Binder mutations against a GFA family protein

The site on this alphaproteobacterial GFA family protein posed a problem of mixed chemistry. Aromatic and aliphatic side chains on its strands and loops lay among arginines, lysine and glutamines, so a binder had to cover greasy surface while leaving polar groups with partners or access to water. The starting design was a helical minibinder of 66 residues.

Target sequence: MNRTAQCLCGGLRAIVSAPPQGVTICHCRDCQRRSGVPLTCNAFFRTADVRLEGAHRVYVRDGQEGRKVRHHFCPDCGTTVFSQGEKFPGLCMVVVGAFADPDFPAPTASVFEETMHRWVLLPPGIEHYAQGRAAGALKPKPA

Starting binder sequence: SELKELAKSAPPEVREAFEEFVERQLGGKDAEELYEDPAKDEQFEKLYDAFLKENGSKFIASLAGQ

The predicted pose of the binder on its target:
Amino acid sequence: MNRTAQCLCGGLRAIVSAPPQGVTICHCRDCQRRSGVPLTCNAFFRTADVRLEGAHRVYVRDGQEGRKVRHHFCPDCGTTVFSQGEKFPGLCMVVVGAFADPDFPAPTASVFEETMHRWVLLPPGIEHYAQGRAAGALKPKPA
Amino acid sequence: SELKELAKSAPPEVREAFEEFVERQLGGKDAEELYEDPAKDEQFEKLYDAFLKENGSKFIASLAGQ
Repeated sequence: MNRTAQCLCGGLRAIVSAPPQGVTICHCRDCQRRSGVPLTCNAFFRTADVRLEGAHRVYVRDGQEGRKVRHHFCPDCGTTVFSQGEKFPGLCMVVVGAFADPDFPAPTASVFEETMHRWVLLPPGIEHYAQGRAAGALKPKPA
Repeated sequence: SELKELAKSAPPEVREAFEEFVERQLGGKDAEELYEDPAKDEQFEKLYDAFLKENGSKFIASLAGQ
């Protein structure tokens, strides 16, 4: 199934040829600052299943353990559509909002809830994490 | 290949999972040749793609929030 994500003006597009490997919500402060919204929702794909079209700029930042994260954004309207991290080669992220599709697959995990805004309510049945990779202070699901 | 080079520097848990996947697929053959022999790049990429298709979701939460 082919879906197209795009920036606000349409000049940067990500065309995906497969369902996402997973969909997550992230509440970390970097995600909040980068996006300008209180949480982000990202879909993970094999990079081989994503074709990026149009002009874009890349902002490179430090992620965990010295690994870089690359954010691809439209030079005209500023929308970030596509990102890659060095942590799991061969996978990439497309911002779910860029599909503008209410039928897009729902998130199954919520990470970095330590910095989640207190008014956010999440769908039932998803996995909750205080941080992205640590198993420690995990938020238990309701009984 | 670019994928192979990035995969060599992946976190240990990702590399170890791929090596285990290769061991299952090839019946215990040594994965080292796949990493080191340029003639094996196509085979590496096919195996890595299969690995991601089968196992990518296991690592998604650890990738989120980078």

All structures and outcomes here were in silico predictions from a model of the interface, and none was measured. Each candidate was built on the best design so far, called the baseline, and compared with it. Mutations always refer to the binder.

1. S62D, A64K and Q66I, at the end of helix 4 and in the tail beyond it, raised computed binding and became the baseline. Ser62 had bonded through its backbone to the target's Lys87, whereas Asp62 hydrogen-bonded to the target's Gln64 and the backbone of Arg133 and Ala134. Lys64 met the target's Cys28, Gln64 and Phe112, leaving alanine's partners Thr24 and Val111. Ile66 lay against strand residues including Phe44, Val69 and Met93, a largely nonpolar setting. The tail had been reseated, with no single mutation separable as the cause.

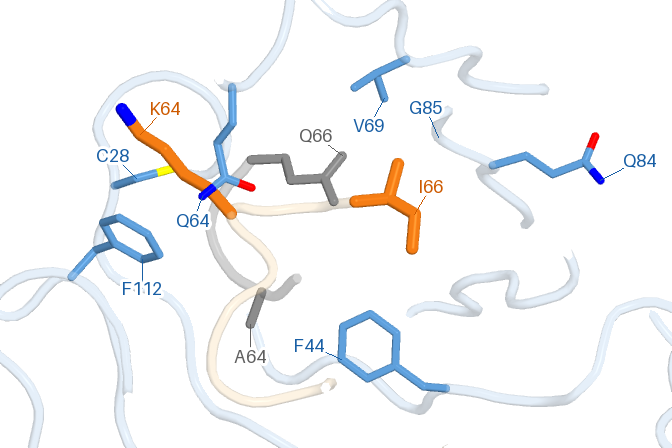
Q66I and A64K near the target's Phe44, Gln64, Val69 and Phe112, with the old binder laid onto the new pose, old side chains gray, new ones orange and target residues blue. Throughout, dashed lines are the polar contacts of just the one model drawn; the text goes by what most predictions agree on, which may be fewer bonds.

2. With L3M, F59Y and I60P, computed binding fell sharply, and the model could not place the binder reliably. Leu3 in helix 1 had touched the target's Pro89, while Phe59 and Ile60 in helix 4 had covered its Phe88 and its Gly22, Thr24 and Phe44, respectively. Proline lacks the amide hydrogen that a helix uses, making I60P a plausible, though unisolated, cause.

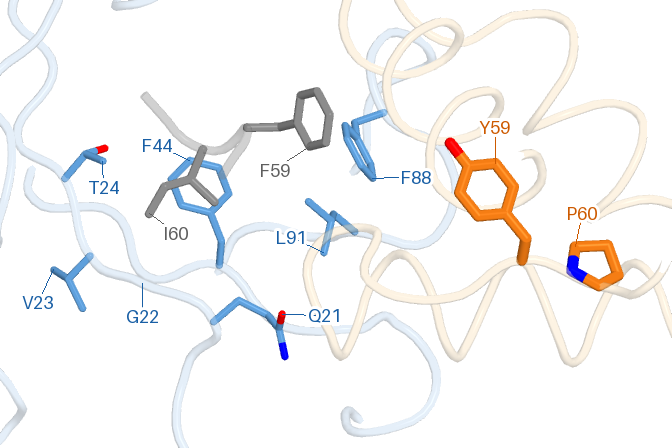
I60P and F59Y laid onto the earlier pose, near the target's Thr24, Phe44 and Phe88.

3. A7G with L63R scored far below the baseline and gave no dependable complex. Ala7 in helix 1 had only grazed the target's Pro89, but Leu63 in the tail had rested against its Phe44 and Lys87. Arginine would have brought positive charge between an aromatic ring and a lysine, and glycine might also have loosened the helix.

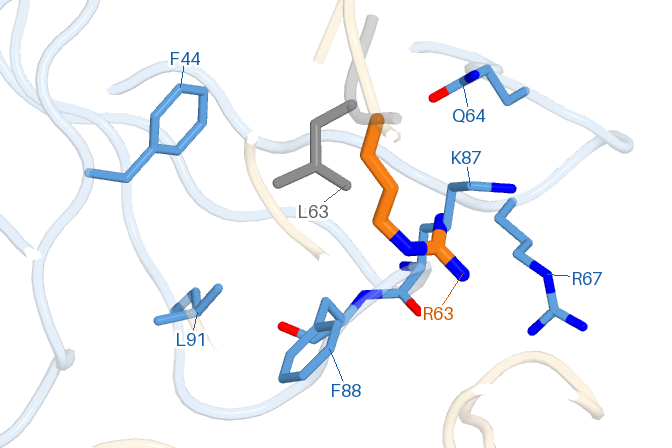
L63R laid onto the earlier pose, among the target's Phe44, Lys87 and Phe88.

4. The pair L3G and A61M was predicted to bind much more weakly, with its position on the target left uncertain. Glycine removed the side chain that had reached the target's Pro89. Ala61 in helix 4 had made a backbone-to-backbone hydrogen bond with the target's Arg133, a close approach that might not have left room for methionine.

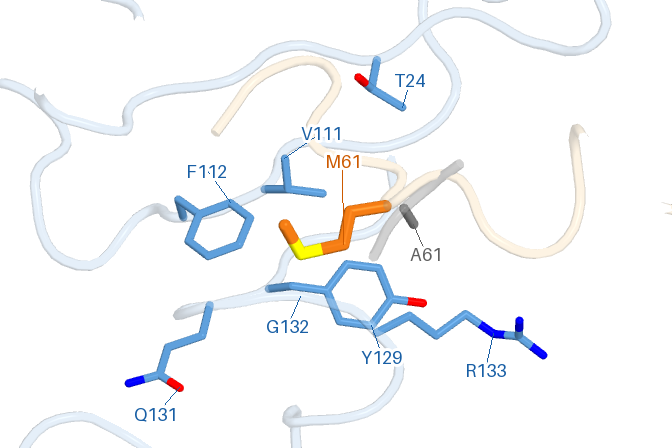
A61M laid onto the earlier pose, near the target's Val111, Tyr129 and Arg133.

5. E13G and S57I were expected to hurt badly, and again no trustworthy arrangement emerged. Glu13 in helix 2 had sat near the target's like-charged Glu65, and Ser57 in helix 4 had just brushed its Gln21. These marginal contacts did not explain the loss, although glycine and the beta-branched isoleucine could each have strained a helix.

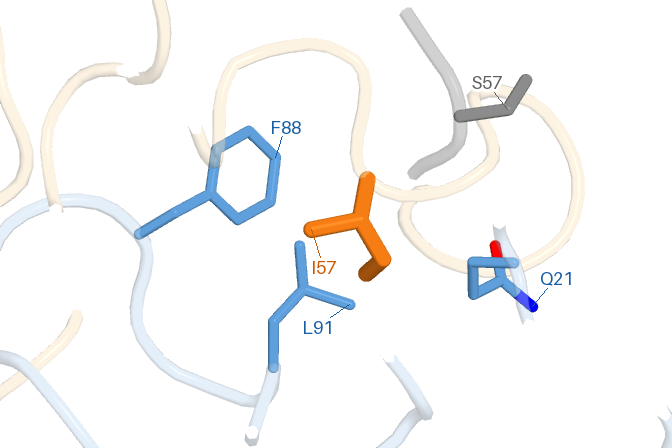
S57I laid onto the earlier pose, near the target's Gln21, Phe88 and Leu91.

6. Computed binding dropped steeply with P11R and L52I, and the docking became unreliable. Pro11, in the loop after helix 1, had lain against the target's Arg67 and Lys87, where another positive charge would probably be repelled. Leu52 in helix 4 had fitted among the target's Arg46, Phe88, Gly90 and Leu91, and isoleucine's earlier branch might have suited that space poorly.

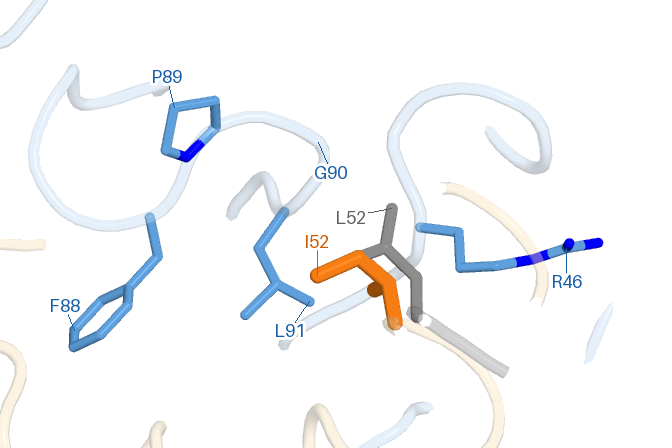
L52I beside the target's Arg46, Phe88, Gly90 and Leu91.

7. K53L with L63I was predicted to bind more tightly, and both were carried forward. Lys53 in helix 4 had held its charge close to the target's Arg46; leucine kept the contact without the repulsion. Ile63 retained the target's Phe44 and traded Lys87 for Phe88, a better chemical match. The backbone of binder Ile66 gained hydrogen bonds to the target's Arg34 and His71. Binder Asp49 exchanged its salt bridge with Arg46 for a backbone hydrogen bond, and binder Tyr48 lost its hold on the target's Pro89.

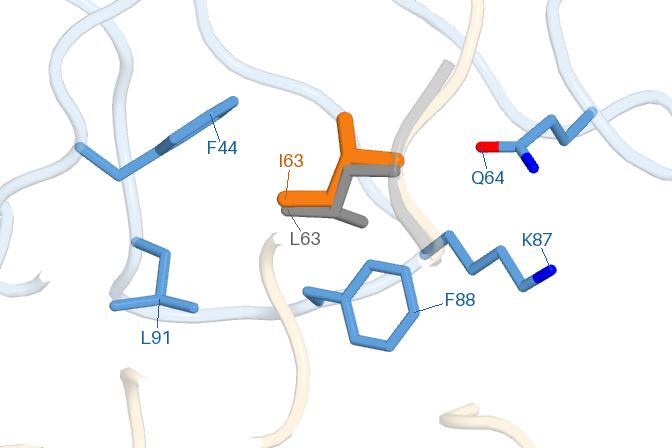
L63I among the target's Phe44, Lys87 and Phe88.

8. P11Q, L53H and I60Y sent computed binding far down. Gln11 gave up the target's Arg67 but gained Phe88 and a backbone bond with Lys87, and Tyr60 added the target's Gln21 to isoleucine's partners. His53, however, only skimmed the target's Arg46, against which leucine had rested. That weakened contact may have mattered, but the contacts alone did not account for so large a fall.

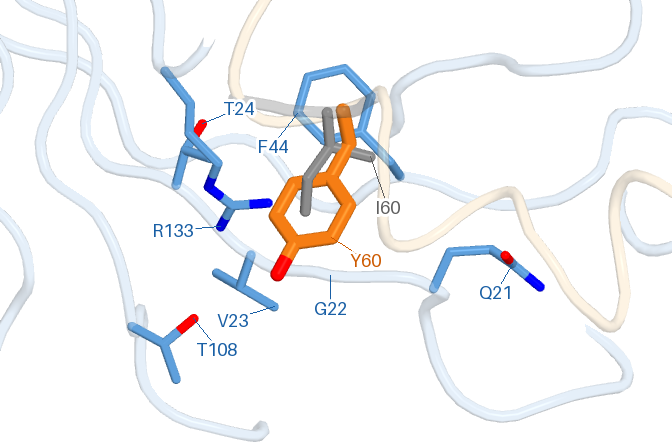
I60Y near the target's Gln21, Gly22, Thr24 and Phe44.

9. The candidate carrying A7L and L53Y scored well below the baseline. Leu7 remained as peripheral to the target's Pro89 as alanine had been, and Tyr53, like histidine, made only glancing contact with its Gln21 and Arg46. Binder Tyr48 recovered Pro89, but Leu3 and Leu6 in helix 1 lost the target's Pro89 and Glu86, respectively. A ring at position 53 seemed to fit poorly, though helix 1 had also slipped.

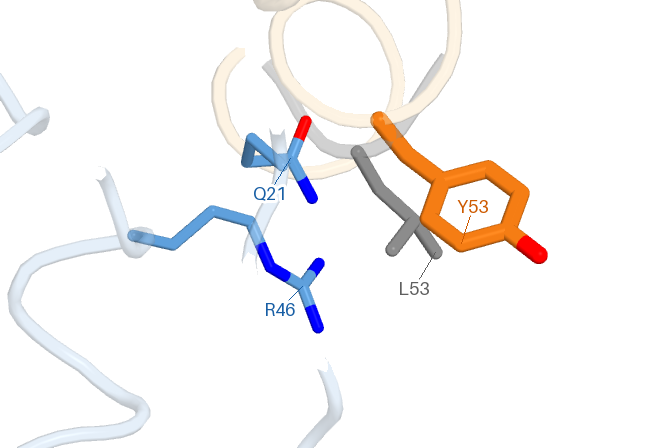
L53Y beside the target's Gln21 and Arg46.

10. Together, A7F and V14F were expected to help, and this candidate became the baseline. Val14 in helix 2 had reached only the target's Phe88, while the broader Phe14 covered Pro89 too. Binder Pro11 gained Phe88, and Tyr48 regained its contact and hydrogen bond with Pro89, though Ala10 lost touch with that residue. Phe7 still hardly reached the target, so any contribution from it was probably indirect. Fuller enclosure of this nonpolar loop was a reasonable explanation.

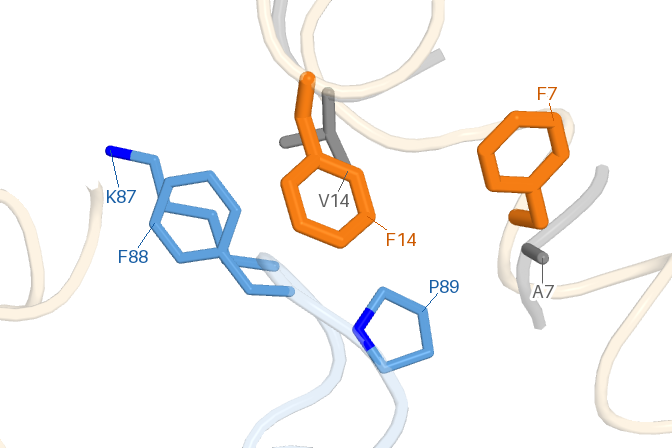
V14F and A7F near the target's Lys87, Phe88 and Pro89.

11. Y48M and I66P lowered computed binding. Met48 in helix 4 had no hydroxyl to bond with the backbone of the target's Pro89 and scarcely contacted it. Pro66 kept the backbone bond to the target's Arg34 but lost those to His71 and Ser83, along with the Phe44 contact. Proline's constrained backbone probably limited how the terminus could settle.

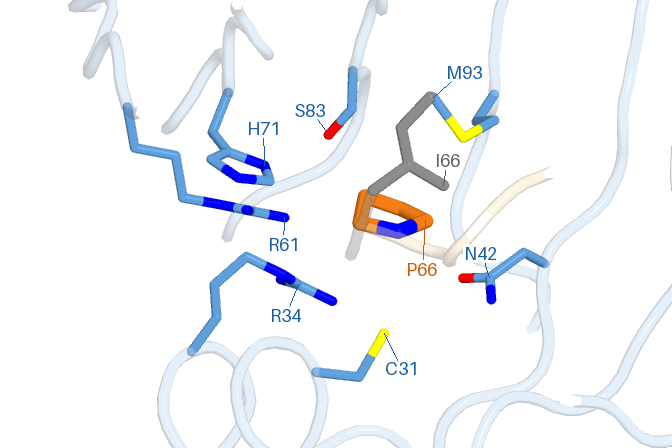
I66P near the target's Arg34, Asn42, His71, Ser83 and Met93.

12. With L53I and A61I, the binder was predicted to bind more weakly. Ile53 still met the target's Arg46, while binder Asp49 swapped its backbone bond to that residue for a salt bridge. Ile61 reached the target's Val111 and Tyr129 but lost alanine's backbone bond with Arg133, and neighbouring Asp62 lost the target's Ala134. The extra bulk appeared to push this helix end off its polar partners.

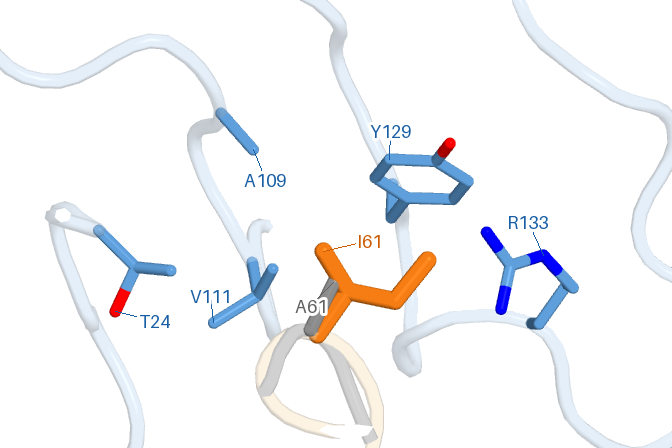
A61I near the target's Val111, Tyr129 and Arg133.

13. F7V plus I66K scored far below the baseline, and no convincing complex was found. Phe7 had made little direct contact, although shrinking it could have disturbed the binder's own packing. Ile66 had lain against the target's Phe44 and Met93, with its backbone bonded to Arg34, His71 and Ser83. A lysine there would have brought positive charge close to both nonpolar surface and an arginine.

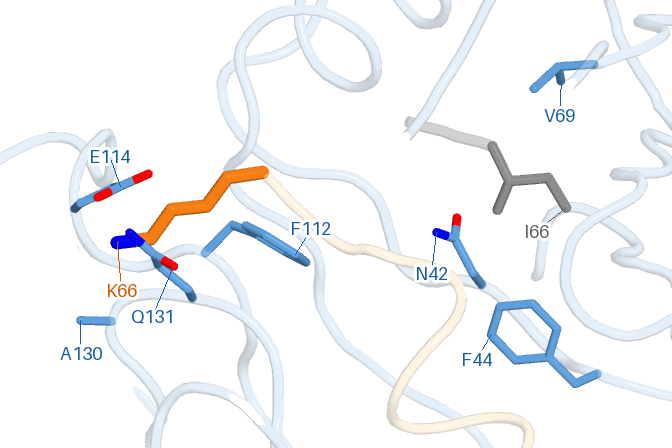
I66K laid onto the earlier pose, near the target's Asn42, Phe44 and Val69.

14. Computed binding went down with L53V and G56A, both in helix 4. Val53 kept contact with the target's Arg46, and Ala56 touched its Gln21 and Leu91 more fully than glycine had. Yet binder Asp49 lost its backbone bond to Arg46, as it had alongside Ile53. Beta branching or the added methyl may have nudged the helix.

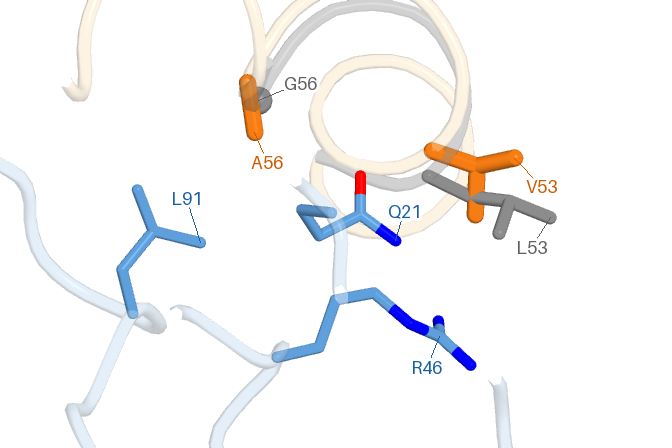
L53V and G56A beside the target's Gln21, Arg46 and Leu91.

15. S9K, D49N and D62E left computed binding essentially unchanged, and the baseline stayed. Lys9 in helix 1 and Asn49 in helix 4 kept their predecessors' bonds to the target's Arg67 and Arg46, which used the binder's backbone. Glu62 likewise kept backbone bonds to the target's Gln64 and Lys87, but lost aspartate's salt bridge with Arg133 and its bonds to the backbone of Arg133 and Ala134. Those seemed dispensable, unless other changes, such as binder Glu13 reaching the target's Ala135, compensated.

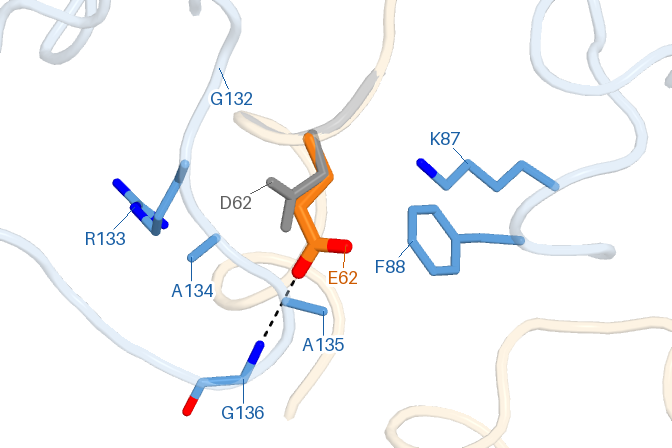
D62E near the target's Lys87, Phe88, Arg133 and Ala134.

16. L52I, K64T and G65Y were expected to hurt severely. Ile52 lost leucine's contact with the target's Gly90, and the shorter Thr64 no longer reached its Cys28. Tyr65 kept glycine's backbone bond to the target's Arg61 and added contacts with Val69, Gln84 and Gly85. However, backbone bonds from binder Asp62 to the target's Gln64, and from Ile66 to His71 and Ser83, disappeared, suggesting that the tail had been displaced.

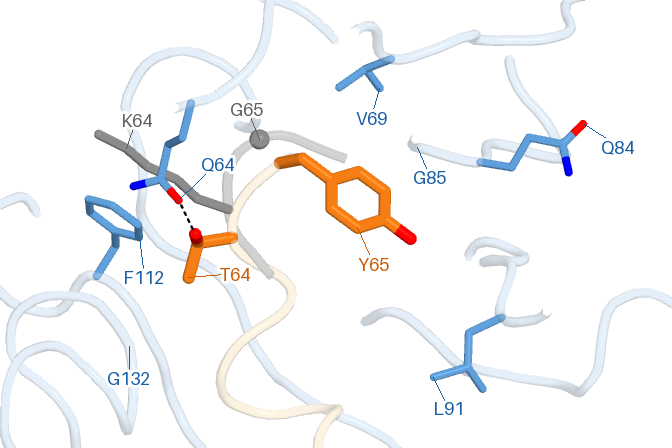
G65Y and K64T near the target's Gln64, Val69, Gln84 and Phe112.

17. The combination of L53K, S57P and A61V scored below the baseline. Lys53 restored positive charge beside the target's Arg46, and Pro57 touched its Gln21 at a likely cost to helix 4. Val61 repeated isoleucine's pattern, gaining the target's Val111 and Tyr129 while the backbone bond with Arg133 and binder Asp62's hold on Ala134 were lost.

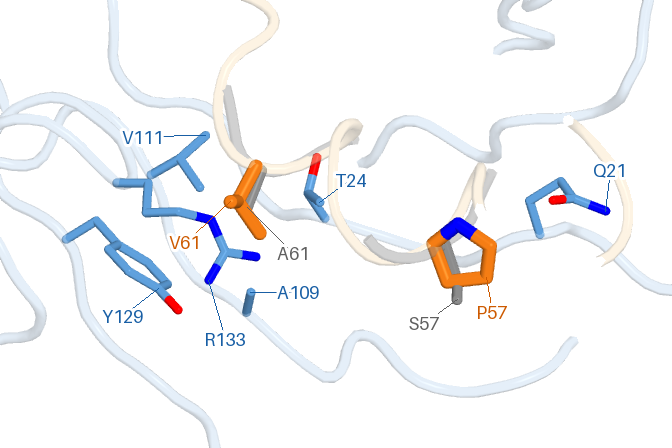
A61V and S57P near the target's Gln21, Val111, Tyr129 and Arg133.

18. D37K with I66Q was predicted to bind about as tightly as the baseline and was not kept. Loop position 37 had no lasting target contact with either side chain. Gln66 retained the target's Ser83 and Gln84 but lost Phe44, Met93 and the bonds to Arg34 and His71. The contacts did not explain this tolerance, which cautioned against crediting Ile66 for the first candidate's gain.

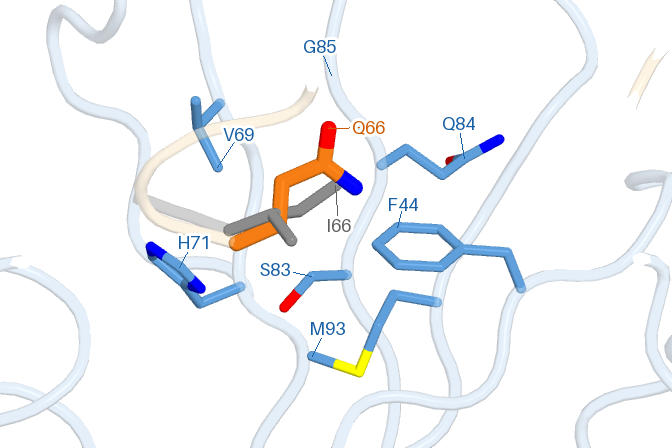
I66Q near the target's Phe44, Ser83, Gln84 and Met93.

The best design overall was candidate 10, carrying A7F, V14F, K53L, S62D, L63I, A64K and Q66I. It was predicted to bind far more tightly than the starting design, with a confidently modelled interface.

Final binder sequence: SELKELFKSAPPEFREAFEEFVERQLGGKDAEELYEDPAKDEQFEKLYDAFLLENGSKFIADIKGI

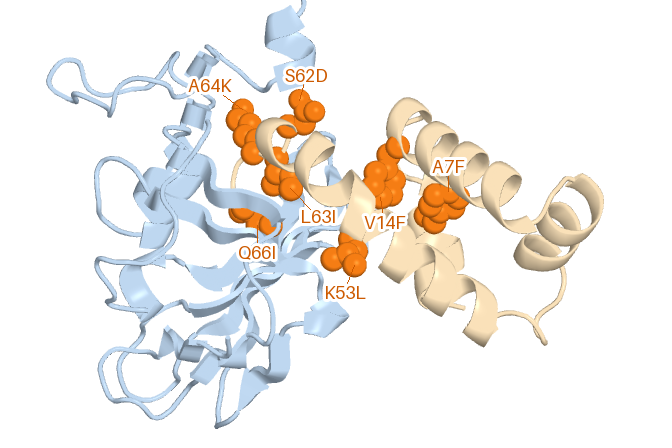
The whole final complex, with the target pale blue, the binder pale orange and side chains that differ from the start as orange spheres.

The predictions favored nonpolar cover for the target's Phe88 and Pro89, supplied by binder Leu6, Pro11, Phe14, Tyr48 and Phe59, and aliphatic side chains at 60 and 63 against the target's Phe44. Beside the target's Arg46, they preferred leucine at both 52 and 53. They also favored a small residue at 61, which preserved the backbone bond with the target's Arg133, and a tail with Lys64 and Gly65 that could lay its backbone along polar partners. Either acidic residue served at 62, and either isoleucine or glutamine at 66.

Since mutations always came in groups, the warnings remained inferences. The predictions disfavored added positive charge at 11, 53, 63 and 66, rings or beta branching at 53, bulk at 61 and 65, and proline in helix 4 or at the terminus. Extra side-chain contact repeatedly failed to raise computed binding when backbone hydrogen bonds were lost along with it.